Client: The target is a protein with a CMP/dCMP-type deaminase domain. Its sequence: MERAQEFDLAFMRCAESIAELSRCTRLKVGAIIVKDGNIISMGYNGTPKGFDNCCEVEVNKWNEELQEEETVLATKEEVLHAEANAITKAAKSTYSTDGASLYCTDSCCFGCAKLIVQAGISSFFYKRAYRDQSGLDLLRKAGIKVTQVTY

The starting design, a 65-residue minibinder: REERWRQIAEIIEQLFSNLAAFIEFLKTRREDNDGDDDEYEEMLRDFLRAMMKFVRRRLEEALRQ

Predicted structure:
């Protein structure tokens, strides 16, 4: 119990360090993939290689209450989630993600959950939860152990 | 014993392997116009601090055997 939880805490803190590399301003998310105590991949939310690294764009949208246009920040379409970046980085490596643990600073959306399932991840750890539980539900249906790390 | 020392060596090897992976990740990340060495140094310190907690716990377990 507590010894395994202490290891999970250490790895989650590593994922938090990775999150700080994100250039996204609305939310910084970090992820690492661990197998047999070794970090085999890392990723943070951001644009693909070769793209501008700014994650947001200003958009105008109508504010019904104020009856005026307002400028808000929206995340660019090409921004990849931390989980997807970590999984795809591993795909370019010699390491297999099959049976590995994935630590992410935030829970996963449904789209990333599909990738996590197909990457063969056996355990998923997150710190902050999303309101929408559909991603975590998919992981549980697939038999993936889902653990929230709190500290 | 021989088993305990083997476990200790594996723990140390893991520390260096994880640190090397993090350093390599920093080297390959997308370029930032700032190129701020202080930012990377702080991130490396935080990463090392987390890994040292992991290694310390592993060593304590191995030494109790």
């Amino acid at each position: 119990m507590e010894r395994a939880q202490e290891f999970d805490l250490a790895f989650m803190r590593c994922a938090e360090s990775i999150a700080e590399l994100s250039r996204c301003t609305r939310l910084k998310v970090g992820a690492i993939i661990v197998k047999d105590g070794n970090i085999i991949s890392m990723g943070y939310n951001g644009t693909p290689k070769g793209f501008d690294n700014c994650c947001e764009v200003e958009v105008n949208k109508w504010n019904e209450e104020l009856q005026e246009e307002e400028t808000v920040l929206a995340t660019k379409e090409e921004v990849l989630h931390a989980e997807a970046n970590a999984i795809t980085k591993a795909a370019k490596s010699t390491y297999s993600t099959d049976g590995a643990s994935l630590y992410c600073t935030d829970s996963c959306c449904f789209g990333c959950a599909k990738l996590i399932v197909q990457a063969g991840i056996s355990s998923f750890f997150y710190k902050r939860a999303y309101r929408d539980q559909s991603g975590l539900d998919l992981l549980r249906k697939a038999g993936i152990k889902v653990t929230q790390v709190t500290y | 014993r021989e088993e305990r020392w083997r476990q200790i060596a594996e723990i140390i090897e893991q520390l260096f392997s994880n640190l090397a992976a993090f350093i390599e990740f920093l080297k390959t990340r997308r370029e930032d116009n700032d190129g701020d060495d202080d930012e990377y140094e702080e991130m490396l310190r935080d990463f090392l601090r987390a890994m040292m907690k992991f290694v310390r716990r592993r060593l304590e377990e191995a030494l109790r055997q």

What is the site like?

Consultant: It spans a target helix running through Phe7, Cys14 and Leu21, strand residues including Ile39, Met42 and Tyr44, and nearby loops. The binder presents two helices and a connecting loop. All structures and binding effects here are computed, not measured.

Client: Each step makes substitutions in the template, the best binder so far. Binder Ala21 barely reaches target Ile39 and Met42. Suppose we change Ala21 to Met. Would binding be poorer?

Consultant: No, it is predicted to be better, and this becomes the template. Methionine rests against target Ile40, Met42 and Tyr95, probably filling space that alanine leaves empty.

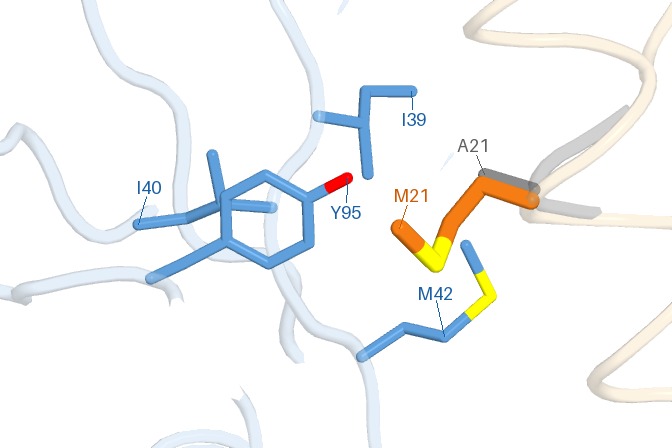
Ala21 to Met, old side chain gray and new orange, with target Ile39, Ile40, Met42 and Tyr95 in blue. Throughout, dashed lines are the polar contacts of just the one model drawn; the text follows the consensus of the predictions, so the two can differ.

Client: Binder Met43 lies against target Glu20 and Leu21. Does Met43 to Val improve on the template?

Consultant: Yes, predicted binding improves greatly, so we keep it. Valine meets target Ser17 and Leu21; a compact side chain may seat the helices together more snugly.

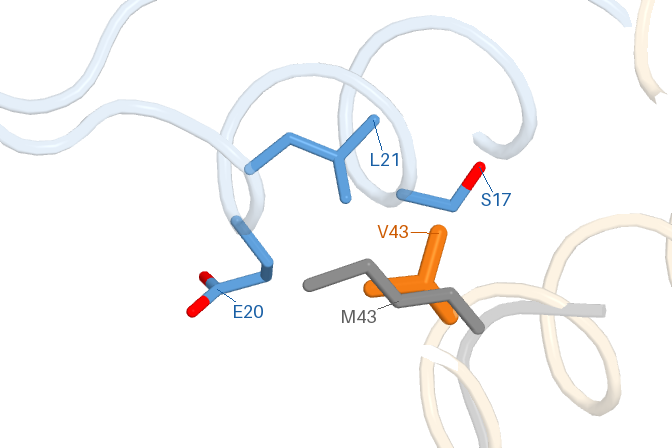
Met43 to Val, with target Ser17, Glu20 and Leu21.

Client: Binder Thr28 has no lasting target contact. Is Thr28 to Glu beneficial?

Consultant: No, it is computed to be inconsequential and is not kept. A salt bridge forms with target Lys89, perhaps offset by binder Arg29 leaving target Leu21.

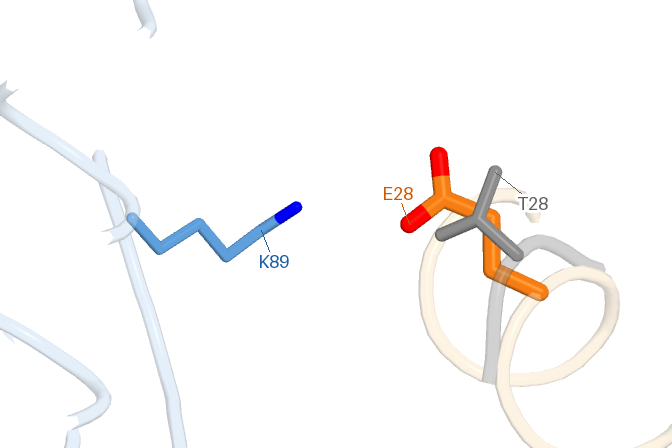
Thr28 to Glu, with target Lys89.

Client: Binder Ala50 touches target Arg13. Would Ala50 to Ile weaken binding?

Consultant: No, the prediction is about as good as before, so alanine stays. Isoleucine also reaches target Ala10 and Cys14, but binder Phe25 and Leu26 lose target Leu21, possibly cancelling the gain.

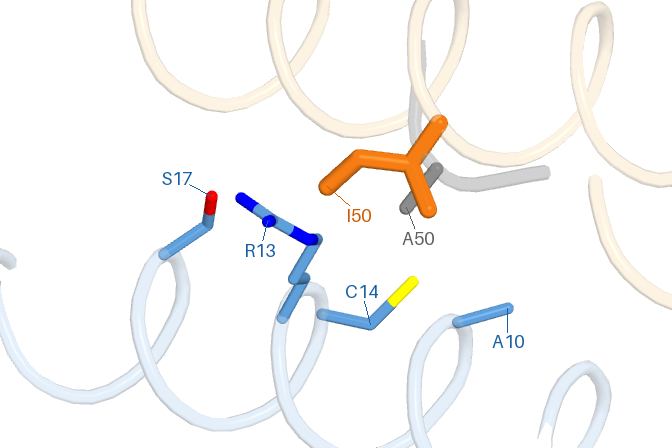
Ala50 to Ile, with target Ala10, Arg13, Cys14 and Ser17.

Client: Binder Phe25 nestles among target Ile18, Leu21, Met42, Gly43, Tyr44 and Lys89, and binder Phe54 against target Phe7 and Phe11. Do Phe25 to His and Phe54 to Gln together improve binding?

Consultant: No, predicted binding declines sharply, and both are rejected. Neither new residue holds a contact, and the binder shifts. Polar groups probably suit these greasy patches badly, though their effects cannot be separated.

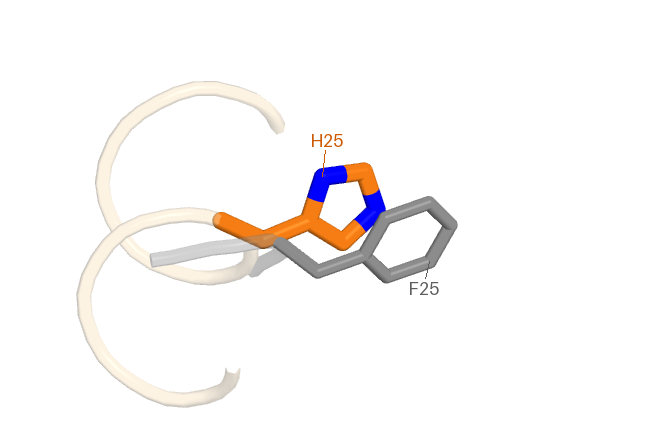
Phe25 to His, with the old binder overlaid on the new pose and no target residue near enough to draw.

Client: Binder Tyr40 leans on target Leu21. Can Tyr40 to Leu be considered helpful?

Consultant: Yes, it is predicted to help and joins the template. Leucine makes no steady target contact, but binder Phe47 gains target Ile18, so removing bulk may let neighbors settle.

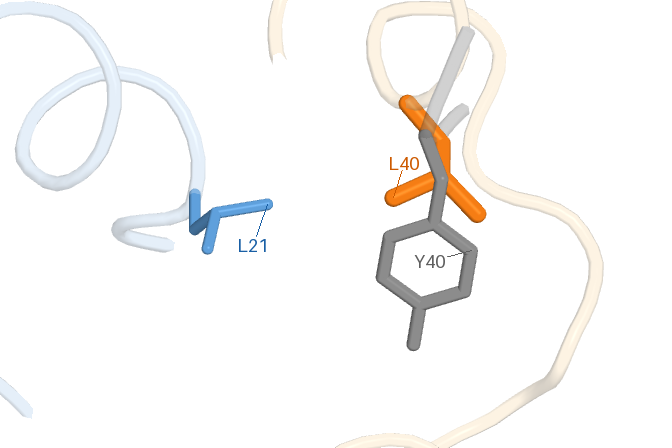
Tyr40 to Leu, with target Leu21.

Client: Binder Met51 contacts target Phe11 and Cys14. Suppose we make Met51 to Trp. Is the binder poorer?

Consultant: Yes, far poorer in the prediction, so it is dropped. Tryptophan only grazes target Cys14, and binder Gln14 and Arg29 lose hydrogen bonds. The ring is probably too bulky.

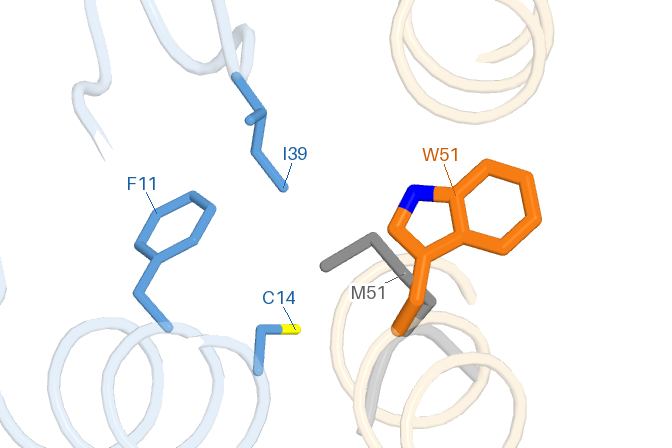
Met51 to Trp, with target Phe11, Cys14 and Ile39.

Client: Binder Gln7 has no steady contact, and binder Asp32 touches target Lys49. Is binding improved by Gln7 to Glu with Asp32 to Glu?

Consultant: No, modelled binding is on a par, and the template stands. Their contacts are unchanged, which probably explains it.

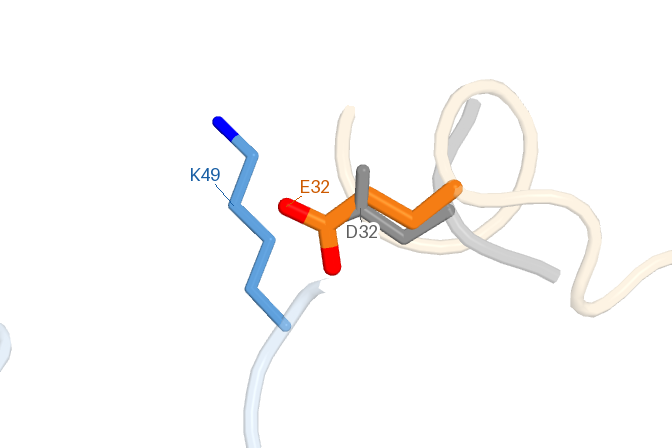
Asp32 to Glu, with target Lys49.

Client: Binder Phe22 rests on target Ile18 and Met42, while binder Glu61 forms a salt bridge with target Arg3. Are Phe22 to Ile and Glu61 to Arg beneficial together?

Consultant: No, they are predicted to be detrimental, and neither stays. Isoleucine scarcely reaches those partners; arginine pairs with target Glu6 but sits near the like-charged Arg3. Lost packing or repulsion could be responsible.

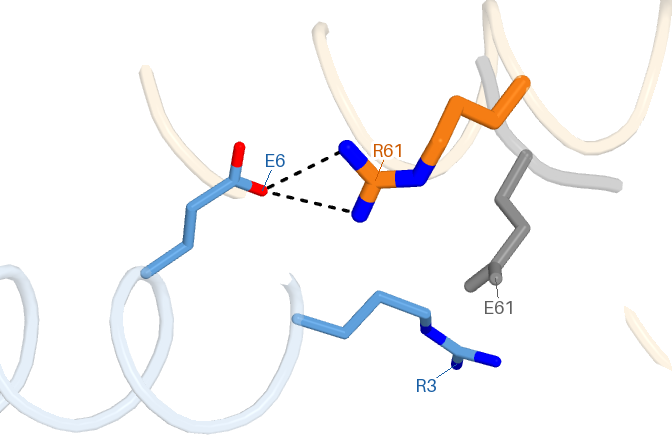
Glu61 to Arg, with target Arg3 and Glu6.

Client: Binder Gln14 hydrogen-bonds to target Asn38 and the backbone of Asp36 and Gly37; binder Asp32 still touches target Lys49. Would Gln14 to Glu with Asp32 to Ser bind less well?

Consultant: Yes, much less well by computation, so both are discarded. Glu14 loses those bonds, while Ser32 makes a backbone hydrogen bond with target Asn53. Glutamate cannot donate hydrogen bonds as glutamine does, a plausible but unisolated cause.

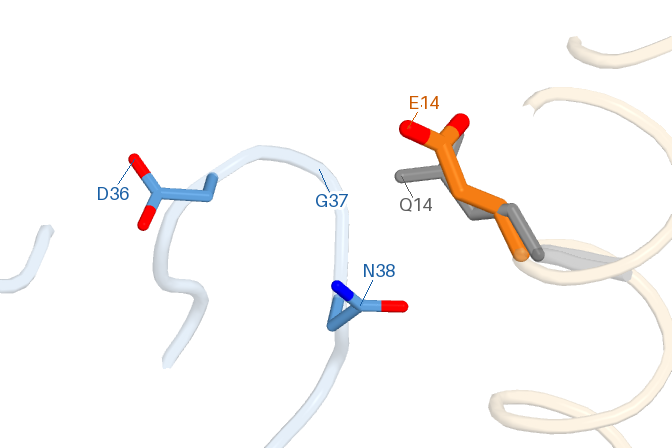
Gln14 to Glu, with target Asp36, Gly37 and Asn38.

Client: Binder Asp32 again meets target Lys49, and binder Met51 meets target Phe11 and Cys14. Do Asp32 to Glu and Met51 to Leu improve on the template?

Consultant: Yes, predicted binding improves, and both are kept. Glu32 retains its contact and Leu51 only brushes target Cys14, while binder Asp36 gains a salt bridge with target Arg23 and binder Ala50 reaches Cys14. Leucine may allow closer seating, but it is not tested alone.

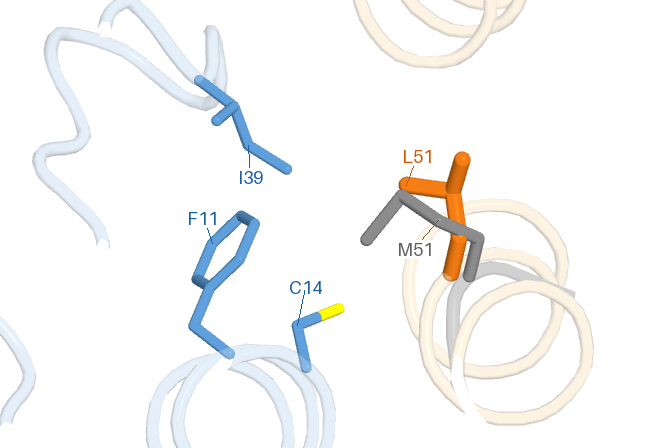
Met51 to Leu, with target Phe11, Cys14 and Ile39.

Client: Binder Asn33 hydrogen-bonds to target Asn53. Binder Arg57 lies along target Arg3, Glu6 and Phe7, with a salt bridge to Glu6. Are Asn33 to Asp and Arg57 to Ser helpful?

Consultant: Yes, the pair is computed to be beneficial and enters the template. Asp33 hydrogen-bonds to target Tyr44, Asn53 and, through backbone, Arg23; Ser57 bonds to target Arg3 and Glu6. Binder Arg30 also gains bonds to target Thr47 and Pro48. A better anchored loop may contribute, though the credit is shared.

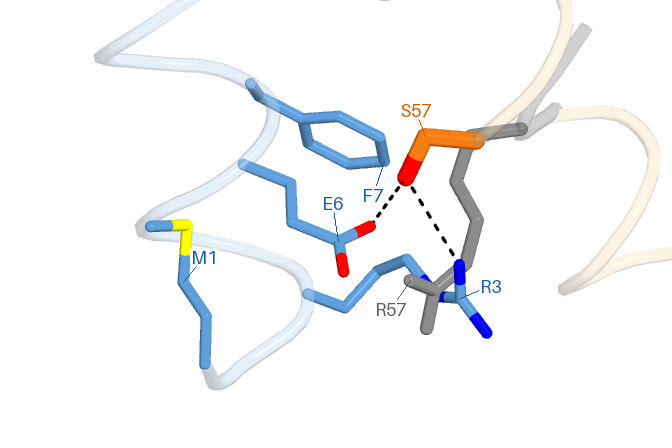
Arg57 to Ser, with target Met1, Arg3, Glu6 and Phe7.

Client: Binder Phe25 occupies its hydrophobic patch, and binder Glu39 has a salt bridge with target Arg23. Suppose we make Phe25 to Trp and Glu39 to Tyr. Does binding suffer?

Consultant: Yes, it is expected to be poorer, so neither is adopted. Tryptophan bonds to the backbone of target Met42 but loses Gly43 and Lys89; tyrosine forfeits the salt bridge. Binder Met21 also loses Met42, possibly through crowding.

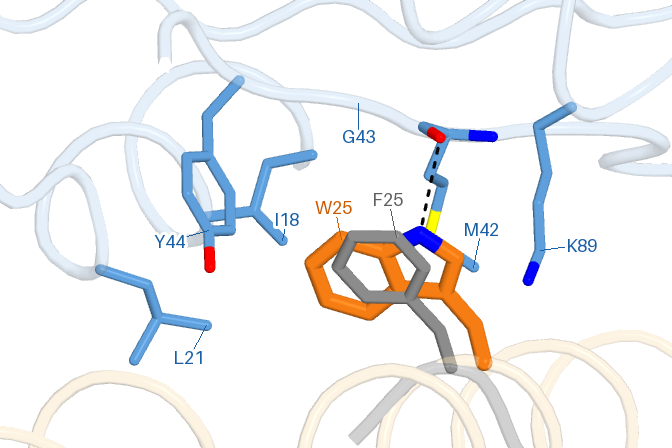
Phe25 to Trp, with target Ile18, Leu21, Met42, Gly43, Tyr44 and Lys89.

Client: Binder Phe47 presses on target Cys14, Ser17, Ile18 and Ile39. Does Phe47 to Met bring an improvement?

Consultant: No, predicted binding falls steeply, and phenylalanine stays. Methionine keeps only target Cys14 and Ile18, suggesting that a broad ring is needed to span helix and strand.

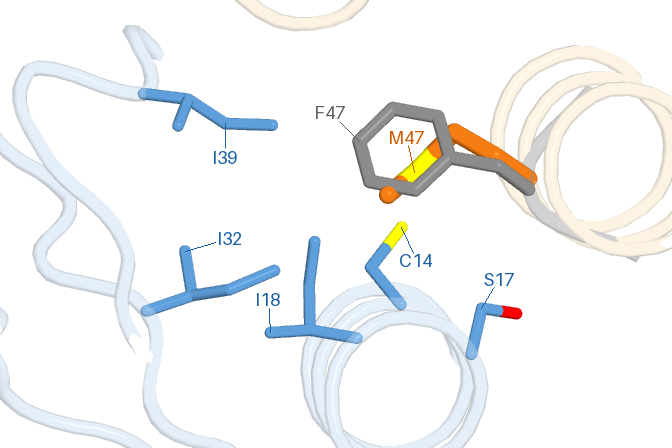
Phe47 to Met, with target Cys14, Ser17, Ile18, Ile32 and Ile39.

Client: Binder Glu39 pairs with target Arg23; binder Ser57 bonds to target Arg3 and Glu6 and touches Phe7. Are Glu39 to Asp and Ser57 to Gly beneficial?

Consultant: No, they are inconsequential in the prediction and are not kept. Both lose their bonds, which may be dispensable or offset by a new salt bridge from binder Glu32 to target Lys49.

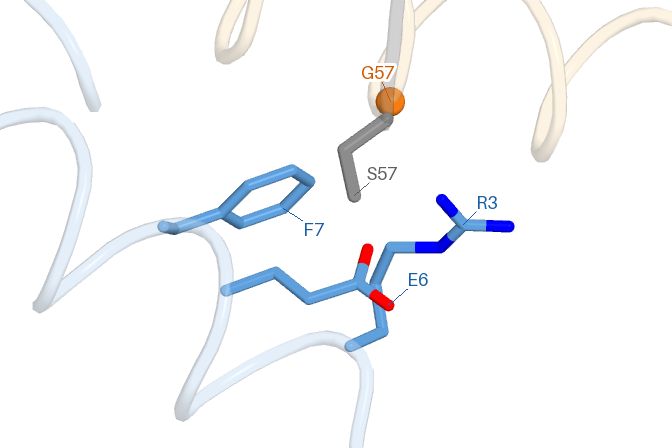
Ser57 to Gly, with target Arg3, Glu6 and Phe7.

Client: Binder Asp33 engages target Arg23, Tyr44 and Asn53. Would Asp33 to Ile make a poorer binder?

Consultant: Yes, a poorer one is predicted, so aspartate remains. Isoleucine touches only target Leu21, and its side chain cannot hydrogen-bond, which likely loosens the loop.

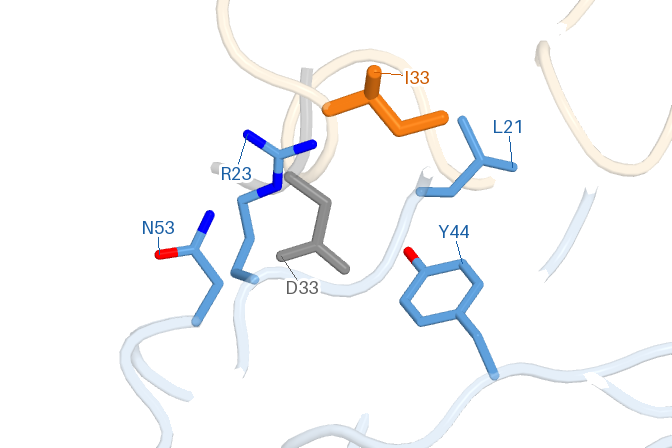
Asp33 to Ile, with target Leu21, Arg23, Tyr44 and Asn53.

Client: Binder Asp46 hardly reaches target Ser17. Does Asp46 to Glu improve binding?

Consultant: No, computed binding is level, and the template is unchanged. Glutamate keeps the charge and the marginal contact, so probably adds nothing.

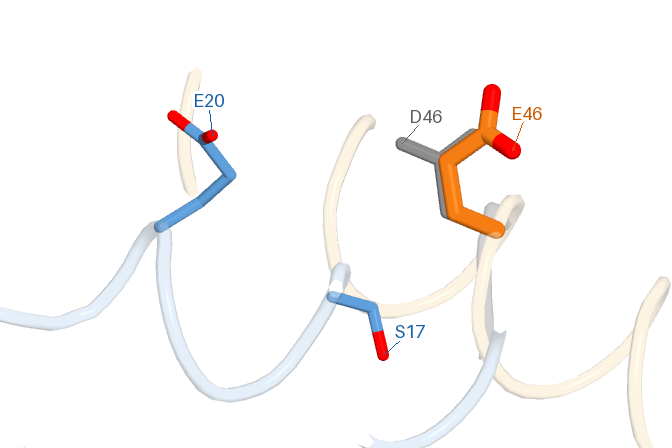
Asp46 to Glu, with target Ser17 and Glu20.

Client: Binder Phe25 still sits in the patch around target Met42 and Tyr44. Is Phe25 to Tyr alone beneficial?

Consultant: No, it is predicted to be detrimental and is set aside. Tyrosine loses target Gly43, and binder Met21 loses target Met42. The patch seems to accommodate an extra hydroxyl poorly.

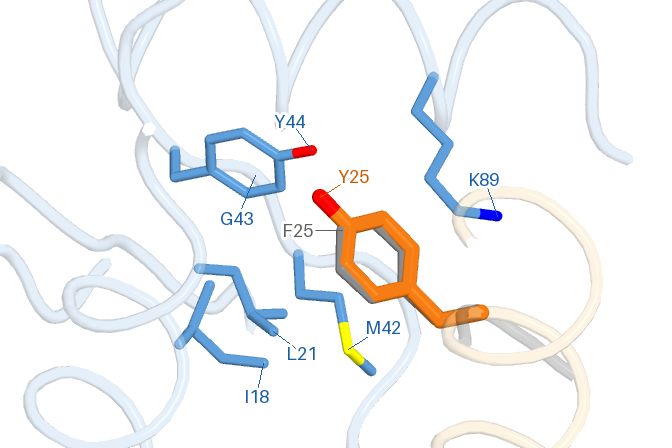
Phe25 to Tyr, with target Ile18, Leu21, Met42, Gly43, Tyr44 and Lys89.

Client: Binder Asp33 bonds to target Arg23, Tyr44 and Asn53, and binder Glu61 touches target Arg3. Would Asp33 to Pro with Glu61 to Ala weaken binding?

Consultant: Yes, modelled binding is poorer, and both are rejected. Alanine still touches target Arg3, but proline merely skims target Asn53. Lost loop bonds are a likely cause, as with isoleucine, though proline is not tested alone.

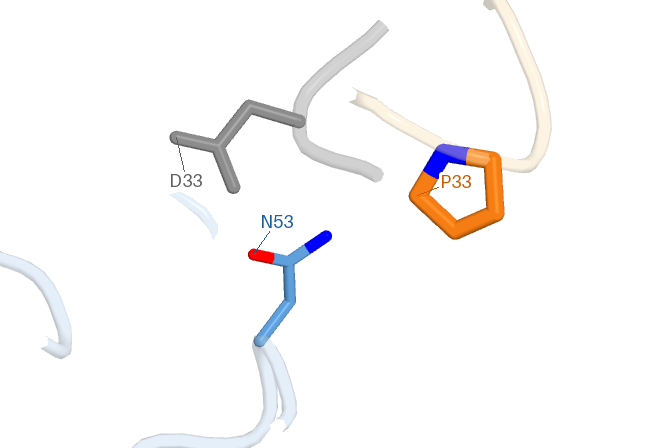
Asp33 to Pro, with target Asn53 and the old binder overlaid on the new pose.

Client: Which design is best overall?

Consultant: The current template, carrying Met21, Glu32, Asp33, Leu40, Val43, Leu51 and Ser57. It is predicted to bind far better than the start, with a confidently modelled interface. Its sequence: REERWRQIAEIIEQLFSNLAMFIEFLKTRREEDDGDDDELEEVLRDFLRALMKFVRSRLEEALRQ

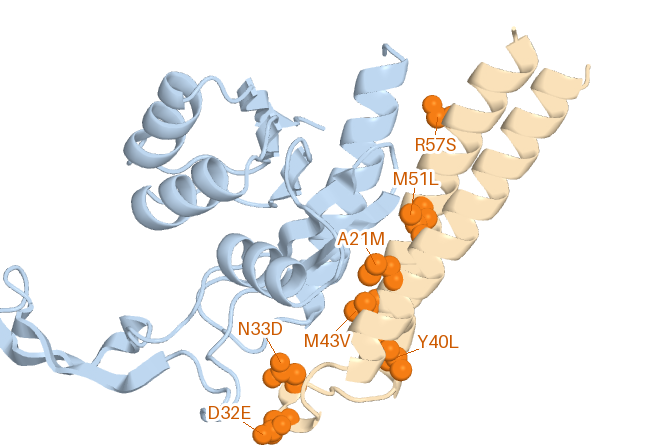
The final complex, target pale blue and binder pale orange, with side chains that differ from the start as orange spheres.

Client: So what does this target want from a binder?

Consultant: The predictions favor a hydrophobic center: binder Phe47 spanning target Cys14, Ile18 and Ile39, binder Phe25 between target Leu21, Met42 and Tyr44, and binder Met21 reaching target Tyr95. Beside it they favor modest nonpolar side chains, binder Val43, Leu40 and probably Leu51. Around the edge, they favor hydrogen bonds from binder Asp33 to target Tyr44 and Asn53 and, judging from paired substitutions, keeping binder Gln14, Phe22 and Phe54.

They disfavor tryptophan at binder position 51, methionine at 47, polar or larger rings at 25, and nonpolar residues at 33. Extra contacts from binder positions 28 and 50 bring no predicted gain.